The target is a DUF5753 domain-containing protein from Kibdelosporangium aridum: MRQQQRLFDKPRIKLHALIHESILQREIGQEQIFRLIELADLRNVTIQVVPQSTKMPPGLSGSAVILSFDDADEPDVAFTDTLVELVEIQEKRRVGIVRNTLRRLEATALSPQATVSLLKETT

The starting design is a 90-residue minibinder: DDDGTINVYILLGPSTHSPWLFLLLLLLVYADDPDDLRAVSDVLEAMRPRYKDSDDEDSIEAIRFISFFISIISYIIRYYRRRDDDDDDD

Predicted complex (target, then binder):
């Protein structure tokens, strides 16, 4: 059975990525910058750069993810990559702390349009 | 509000050093069924031995990011399988 990859036929992944500016200042390669620009053009993808001047919380120097499901029976889950371990967080209060932290970082991030302009300048 | 959509809200913080991380984001966006996600996970697992024998810091961070994404992908695959078990076959 071919997968039903039509957008309206199957559940879709929507991606909202906050990328710290320092990652772009390291040599990630022009090819990857082009791929980011392509991703940013997709309607189910939002990419925003968090300025280097942003005050980062001590526990979020690495990566963090929240998965949210539009299925009412499926609770949100968070994953954090700490220095010593990967942590899966299912407790609603702790997921909320992670989400509020990401929302505060998003509030300081470049707009998606400004992010694309920055990416194009890097190429 | 939308039925069955998975929203992935991700921060790539300043300690993110893997040059392949943006490629992994791309694969996640395009791999929206369990078989495609499993293929991505299999590729990531196959990459792990390349870094296991290296003692440098970049290799250690690469293994950590590989493990991070495999955990997320595995969670999404289990979610899709739960939905498929409640759904009809095609």
């Amino acid at each position: 059975m071919r997968q039903q990859q039509r957008l309206f036929d199957k559940p879709r992944i929507k991606l909202h990525a906050l990328i710290h500016e320092s990652i772009l200042q390291r040599e990630i390669g022009q090819e990857q910058i082009f791929r980011l620009i392509e991703l940013a053009d997709l309607r189910n993808v939002t990419i925003q750069v968090v300025p280097q001047s942003t005050k980062m919380p001590p526990g979020l120097s690495g990566s963090a993810v929240i998965l949210s499901f539009d299925d009412a029976d499926e609770p949100d889950v968070a994953f954090t990559d700490t220095l010593v371990e990967l942590v899966e967080i299912q407790e609603k209060r702790r997921v909320g702390i992670v989400r509020n932290t990401l929302r505060r970082l998003e509030a300081t991030a470049l707009s998606p349009q400004a992010t694309v302009s920055l990416l194009k300048e890097t190429t | 509000d939308d039925d069955g959509t998975i929203n992935v809200y991700i921060l790539l913080g300043p300690s993110t050093h893997s040059p392949w991380l943006f490629l992994l984001l791309l694969l996640l966006v395009y791999a929206d069924d369990p078989d495609d996600l499993r293929a991505v996970s299999d590729v990531l697992e196959a990459m792990r031995p390349r870094y296991k024998d290296s003692d440098d810091e970049d290799s250690i961070e690469a293994i950590r990011f590989i493990s991070f994404f495999i955990s997320i992908i595995s969670y999404i695959i289990r979610y899709y399988r739960r939905r498929d078990d409640d759904d009809d076959d095609d």

The binder's first strand lies between two target strands, making backbone hydrogen bonds along Lys14 to His20 on one side and Ala64 to Ser68 on the other. The following loop passes the target's Ser61 and Arg26. The binder's first helix meets a hydrophobic surface around target Leu15, Leu36 and Leu39, and its third helix covers target Val65, Leu67, Phe69 and Phe79. All structures and binding changes described here are computed by a predictive model, not measured. Each step is compared with the parent sequence, the best design so far.

The first step combines P14T and S15T in the loop after the strand. Binder Pro14 rests against target His20, Met56 and Ser61, while Ser15 hydrogen-bonds to Ser61. For this variant, predicted binding persists about unchanged, and the parent sequence stays. Thr14 leaves Met56 but gains hydrogen bonds to the Ser61 backbone, perhaps offsetting those that Thr15 gives up.

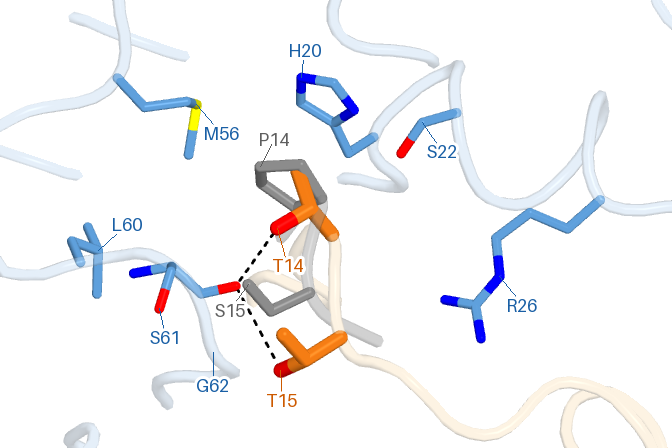
P14T and S15T near target His20, Met56 and Ser61, with old side chains gray, new ones orange and target residues blue. Only one of the repeated predictions is pictured each time, with dashes for its possible hydrogen bonds; the description keeps to bonds found in a majority of the models.

Next come I10M and L26Y. Binder Ile10, on the strand, touches target Ala17 and Val65; Leu26, in the first helix, touches Leu39. In the presence of these edits, modelled binding appears enhanced, and both are carried forward. Met10 keeps the backbone pairing and the Val65 contact, while Tyr26 reaches target Arg35 as well as Leu39. An aromatic ring can lie well against arginine, but either edit could be responsible.

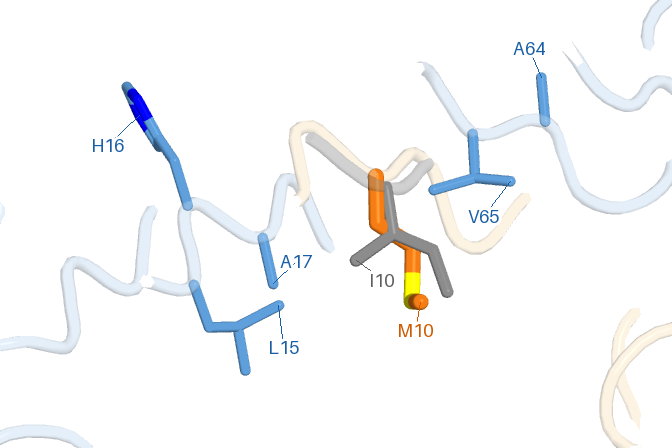
I10M beside target Ala17 and Val65.

The next step makes I6V and I72A. Binder Ile6, early in the strand, contacts target Phe69, and Ile72, in the third helix, sits against Val65, Leu67 and Phe79. The change is predicted to help binding, and both edits join the parent sequence. Val6 adds a contact with target Ile13, whereas Ala72 only grazes its former partners. Smaller side chains may let the strand and helix settle more comfortably, though their shares cannot be separated.

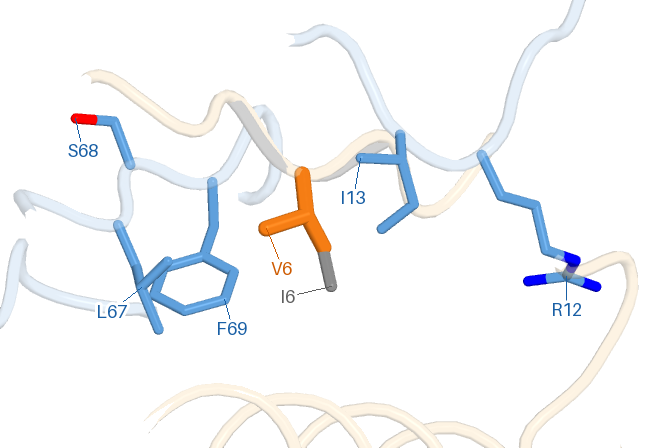
I6V near target Ile13 and Phe69.

F22L is then paired with A72H. Binder Phe22, in the first helix, fills a pocket of target Ile19, Leu24, Ile28, Gln32, Arg35 and Leu36; Ala72 lies just shy of the target's sheet. The pair reads as a predicted loss for binding and is dropped. Leu22 retains only Gln32 and Leu36, and His72 presses a polar ring onto Val65, Leu67 and Phe79. An underfilled pocket and a crowded helix are both plausible causes.

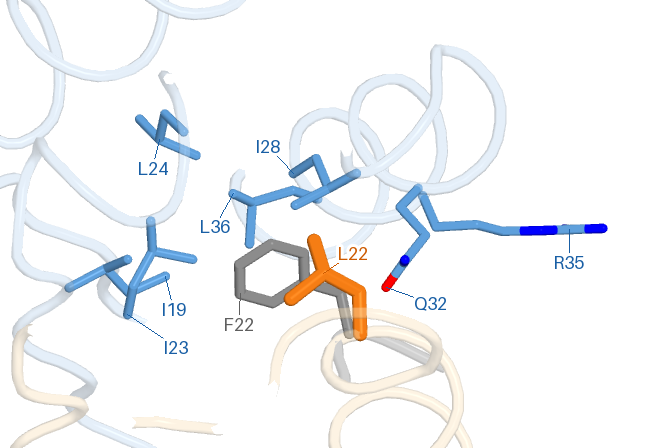
F22L among target Ile19, Leu24, Ile28, Gln32 and Leu36.

D32G and Y79F follow. Binder Asp32, in the loop after the first helix, hydrogen-bonds through its backbone to target Arg12. Tyr79, in the third helix, lies against target Phe69, Asp71 and Glu74. For this variant, predicted binding deteriorates sharply, and it is discarded. Phe79 in the binder keeps the same neighbours, but Gly32 loses the Arg12 bond and binder Asn7 slips from target Ser68. Glycine may loosen the loop, or the hydroxyl may matter in these acidic surroundings.

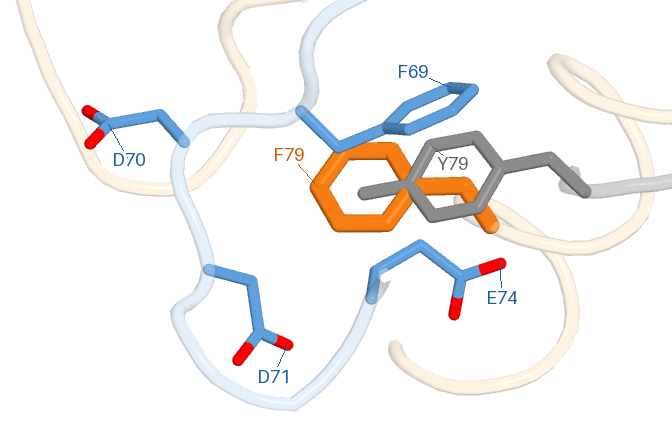
Y79F beside target Phe69, Asp71 and Glu74.

The following step brings F22L and D32G together, altering the binder's pocket-filling ring and its link to target Arg12. With these edits, modelled binding appears diminished, so the parent sequence stands. Leu22 now packs only against target Gln32, and the neighbouring binder residues Leu21 and Leu23 lose their backbone bonds to it. Each edit has appeared in two unfavourable pairs, which casts suspicion on both without isolating either.

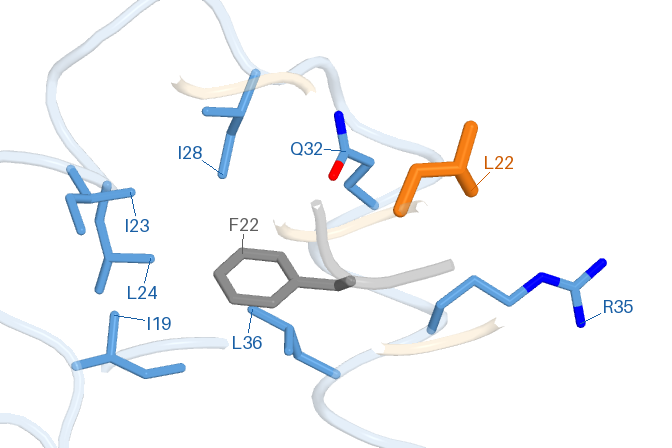
F22L near target Leu24, Ile28, Gln32 and Leu36.

L11Y comes next, with D88A. Binder Leu11, on the strand, nestles among target Leu18, Met56, Leu60, Leu102 and Leu105; Asp88, in the tail, has no lasting partner. The change is roughly neutral for predicted binding and is not kept. Tyr11 preserves these contacts and adds target His20, while Ala88 remains free. The hydrophobic pocket seems to have room for a ring without rewarding it.

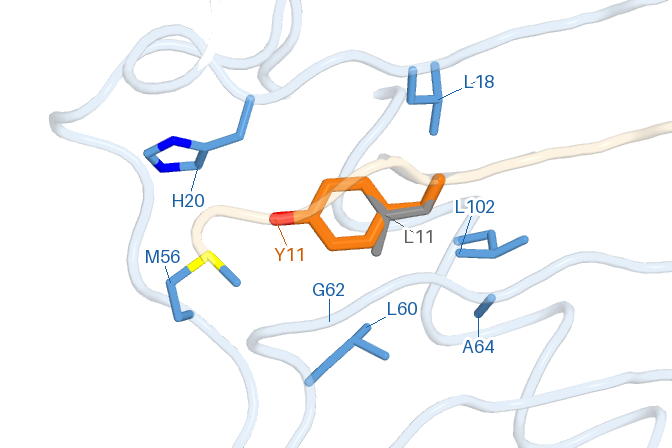
L11Y among target Leu18, His20, Met56, Leu60 and Leu102.

Another step tests D33S and I60R. Binder Asp33, in a loop, merely brushes target Arg12, and Ile60, in the third helix, makes no steady target contact. In the model, this is a non-event for binding, and the parent sequence remains. Neither new side chain engages the target, which probably explains why the altered charges matter so little.

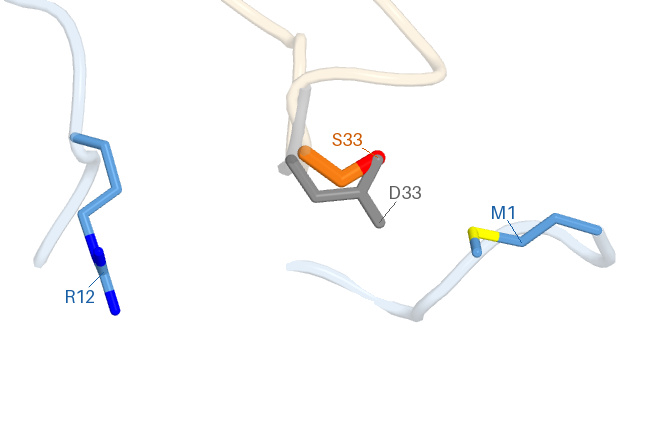
D33S near target Met1 and Arg12.

V8Y and S15Y then introduce two aromatic rings. Binder Val8, in mid-strand, sits between target Leu15 and Leu67, and Ser15 bonds to Ser61. For this variant, binding probably deteriorates according to the model, and it is set aside. Tyr8 reaches additionally to target Ile13 and Val65, but binder Asn7 loses its bond to Asp70, and Tyr15 keeps only the backbone bond to Ser61. Crowding at the strand or lost polar contacts in the loop could account for this.

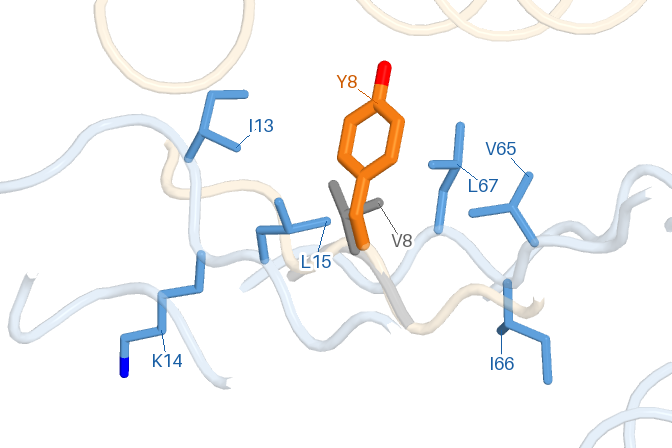
V8Y among target Ile13, Leu15, Val65 and Leu67.

L11Y returns alongside E61W. Binder Leu11 occupies its leucine-rich pocket, and Glu61, in the third helix, forms a salt bridge with target Arg26. With both edits, modelled binding appears essentially unaffected, and neither is retained. Tyr11 again fits, while Trp61 exchanges the salt bridge for packing on target Gly62 and Leu83. That bridge may be dispensable, or the new packing may compensate.

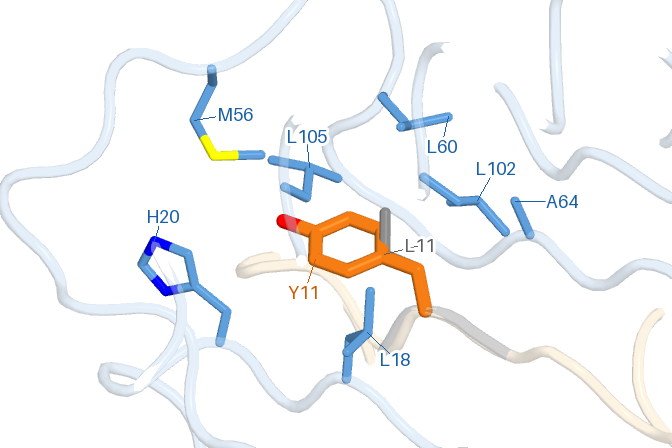
L11Y near target Leu18, Met56, Leu60, Leu102 and Leu105.

F68Q and I76W both alter the third helix. Binder Phe68 covers target Ser63, Ala64, Val65, Phe79 and Leu86, and Ile76 touches Ile13 and Leu67. The change is predicted to hurt binding and is dropped. Gln68 hydrogen-bonds to Ser63 but leaves Ala64 and Val65, while Trp76 loses Leu67. The new polar bonds probably cannot repay the hydrophobic contact lost across the two positions.

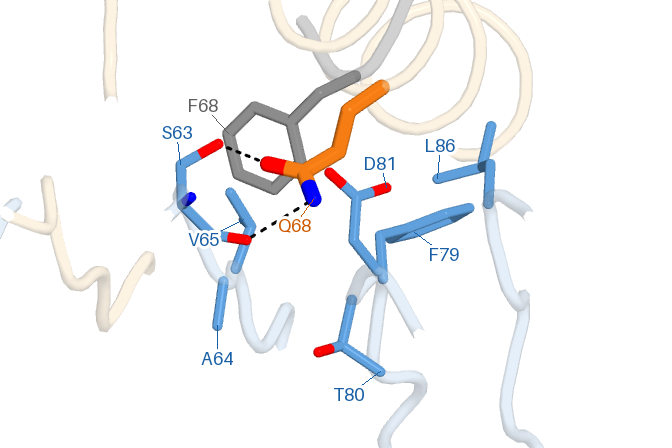
F68Q above target Ser63, Val65, Phe79 and Leu86.

The next pair is V29L and F68L. Binder Val29, in the first helix, contacts target Leu15, Leu39 and Val45, while Phe68 lies across the target's sheet. This comes out as a computed loss for binding, leaving the parent sequence in place. Leu29 adds target Ile13, and Leu68 trades Ala64 for Thr80. The contacts do not explain the decline, though a branched leucine could fit either site less well.

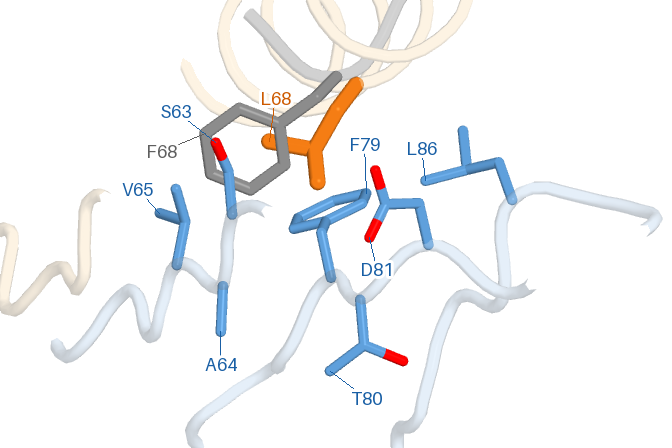
F68L near target Ala64, Val65, Phe79, Thr80 and Leu86.

Y9R is combined with F68M, again replacing the ring over the sheet. Binder Tyr9, on the strand, touches target His16, Leu18 and Leu102 and hydrogen-bonds to Glu106 and the backbone of Leu102 and Arg103. For this variant, predicted binding holds about steady, and the parent sequence stays. Arg9 keeps just Leu102 and the backbone pairing with Ile66. Met68 reproduces all of the phenylalanine's contacts, suggesting that a flexible hydrophobic chain can cover the same patch.

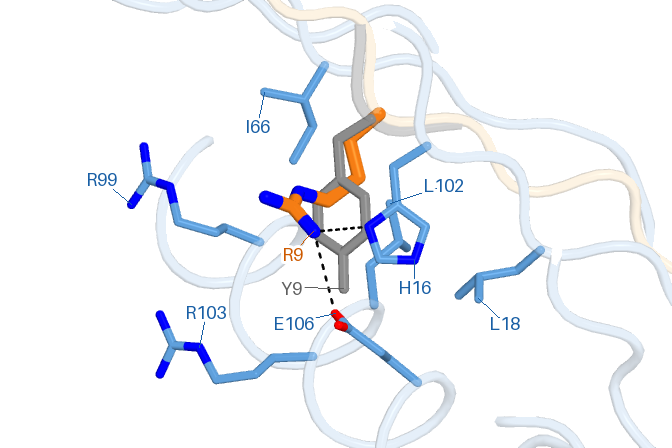
Y9R near target His16, Leu102 and Glu106.

T5I and Y9K follow. Binder Thr5, at the start of the strand, touches target Lys14 and pairs with the Asp70 backbone; Tyr9 reaches toward Glu106. In their presence, modelled binding appears little affected, and they are not adopted. Ile5 extends the backbone pairing to target Pro11 and Arg12, and Lys9 forms a salt bridge with Glu106. Binder Asn7, however, loses contacts with Ser68 and Asp70, so gains and losses may cancel.

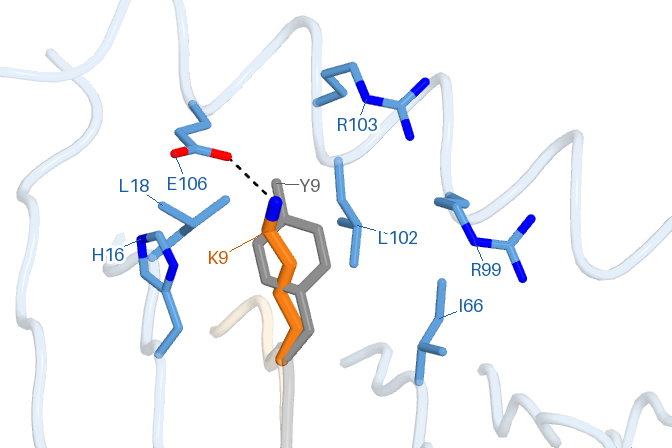
Y9K near target His16, Leu102 and Glu106.

Y9S and Y26S then replace two binder tyrosines: Tyr9, against target Leu102, and Tyr26, against Arg35 and Leu39. The change is close to neutral for predicted binding and is not carried forward. Ser9 keeps only its backbone pairing with Ile66, and Ser26 touches only Arg35. All substitutions tried at position 9 preserve that pairing, so the backbone seems to matter more than the side chain. The result also cautions against crediting Tyr26 alone for the earlier gain.

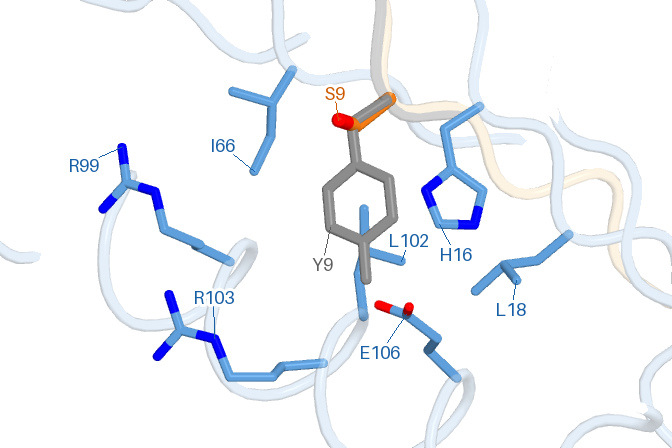
Y9S near target His16, Ile66 and Leu102.

G13K and T16E alter the loop beyond the strand. Binder Gly13 pairs with the backbone of target Gly62, and Thr16 hydrogen-bonds to Ser63. The model makes this a loss for binding, and the pair is dropped. Lys13 lies against target His20 and Met56, which binder Pro14 no longer touches, and Glu16 gives up Ser63 while scarcely reaching Arg26. The lysine may displace a turn that has little room for a side chain, although Glu16 could contribute.

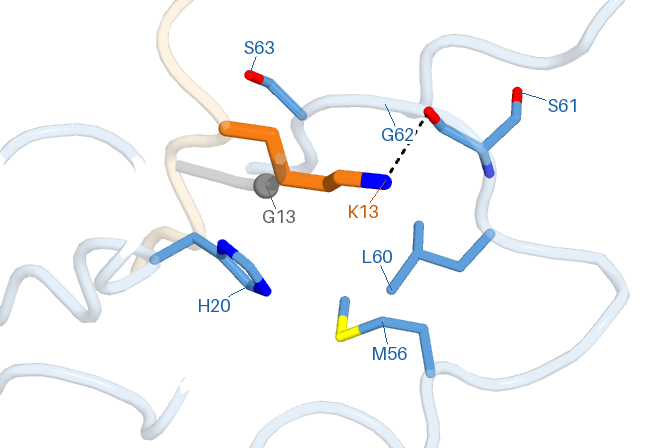
G13K near target His20, Met56, Gly62 and Ser63.

Next are D58K and A72I, both in the third helix. Binder Asp58 forms a salt bridge with target Arg26, and Ala72 skims Val65, Leu67 and Phe79. For this variant, predicted binding deteriorates, so the parent sequence is retained. Lys58 finds no partner and may be repelled by Arg26, while Ile72 restores the original packing. Both larger residues tried against Ala72 accompany a decline, consistent with limited space, though neither is tested alone.

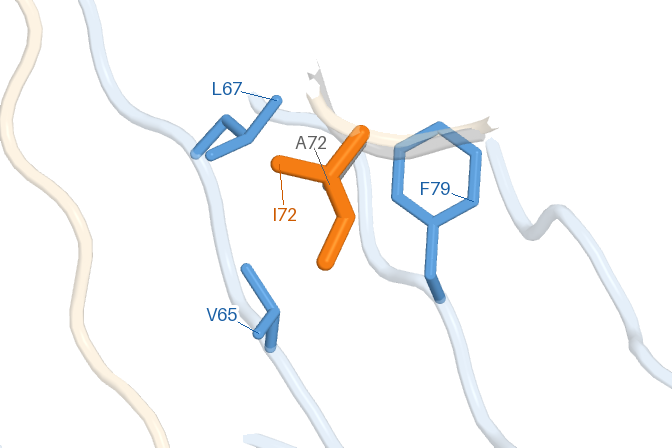
A72I against target Val65, Leu67 and Phe79.

H17Y and E61Q change two partners of target Arg26. Binder His17, in the loop, touches and hydrogen-bonds to it, while Glu61 forms a salt bridge. With these edits, modelled binding appears largely unaffected, and the parent sequence stands. Tyr17 still lies against the arginine and Gln61 hydrogen-bonds to it. As with E61W, a negative charge at this position seems optional, perhaps because binder Asp58 remains.

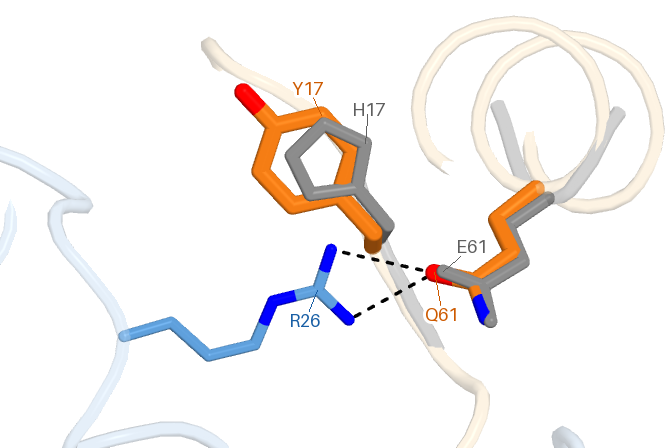
H17Y and E61Q around target Arg26.

V8A is paired with R82P. Binder Val8 contacts target Leu15 and Leu67, and Arg82, late in the third helix, forms a salt bridge with Glu74. The change is predicted to hurt binding severely and is discarded. Ala8 keeps its backbone bonds but loses both leucine contacts, and Pro82 loses the bridge. A cavity beside the strand and a helix disrupted by proline are both reasonable explanations.

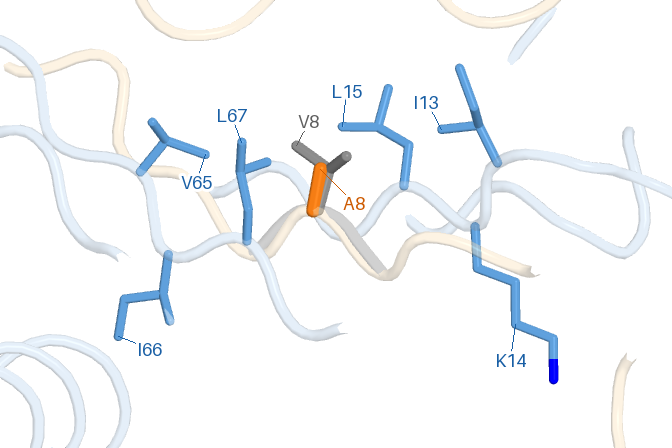
V8A between target Leu15 and Leu67.

The best design overall carries I6V, I10M, L26Y and I72A. It is predicted to bind better than the start, with a confidently modelled interface: DDDGTVNVYMLLGPSTHSPWLFLLLYLLVYADDPDDLRAVSDVLEAMRPRYKDSDDEDSIEAIRFISFFISAISYIIRYYRRRDDDDDDD

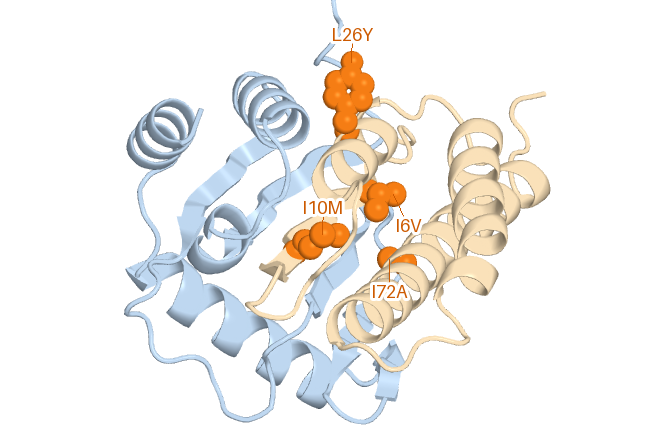
The final complex, with the target pale blue, the binder pale orange and side chains that differ from the start as orange spheres.

For this target, the predictions favor a binder strand, positions 5 to 12, paired along both edges and flanked by hydrophobic helices. On the strand, they favor valine at 8, between target Leu15 and Leu67, over either alanine or tyrosine. Val6 and Met10 belong to the best design, position 11 accepts leucine or tyrosine, and position 9 tolerates varied side chains. The following turn fares best with Gly13 and Thr16 retained.

In the binder's helices, the predictions favor a pocket-filling phenylalanine at 22, phenylalanine or methionine at 68, and a small residue at 72, with Val29 and Ile76 left in place. They also favor keeping Asp32, Tyr79 and the salt bridges from binder Asp58 to target Arg26 and from binder Arg82 to target Glu74. Since every edit comes in a pair, these preferences remain inferences. The changes they argue against are shrinking the side chains at 8 and 22, glutamine or leucine at 68, bulk at 13 or 72, glycine at 32, a positive charge at 58 and proline at 82.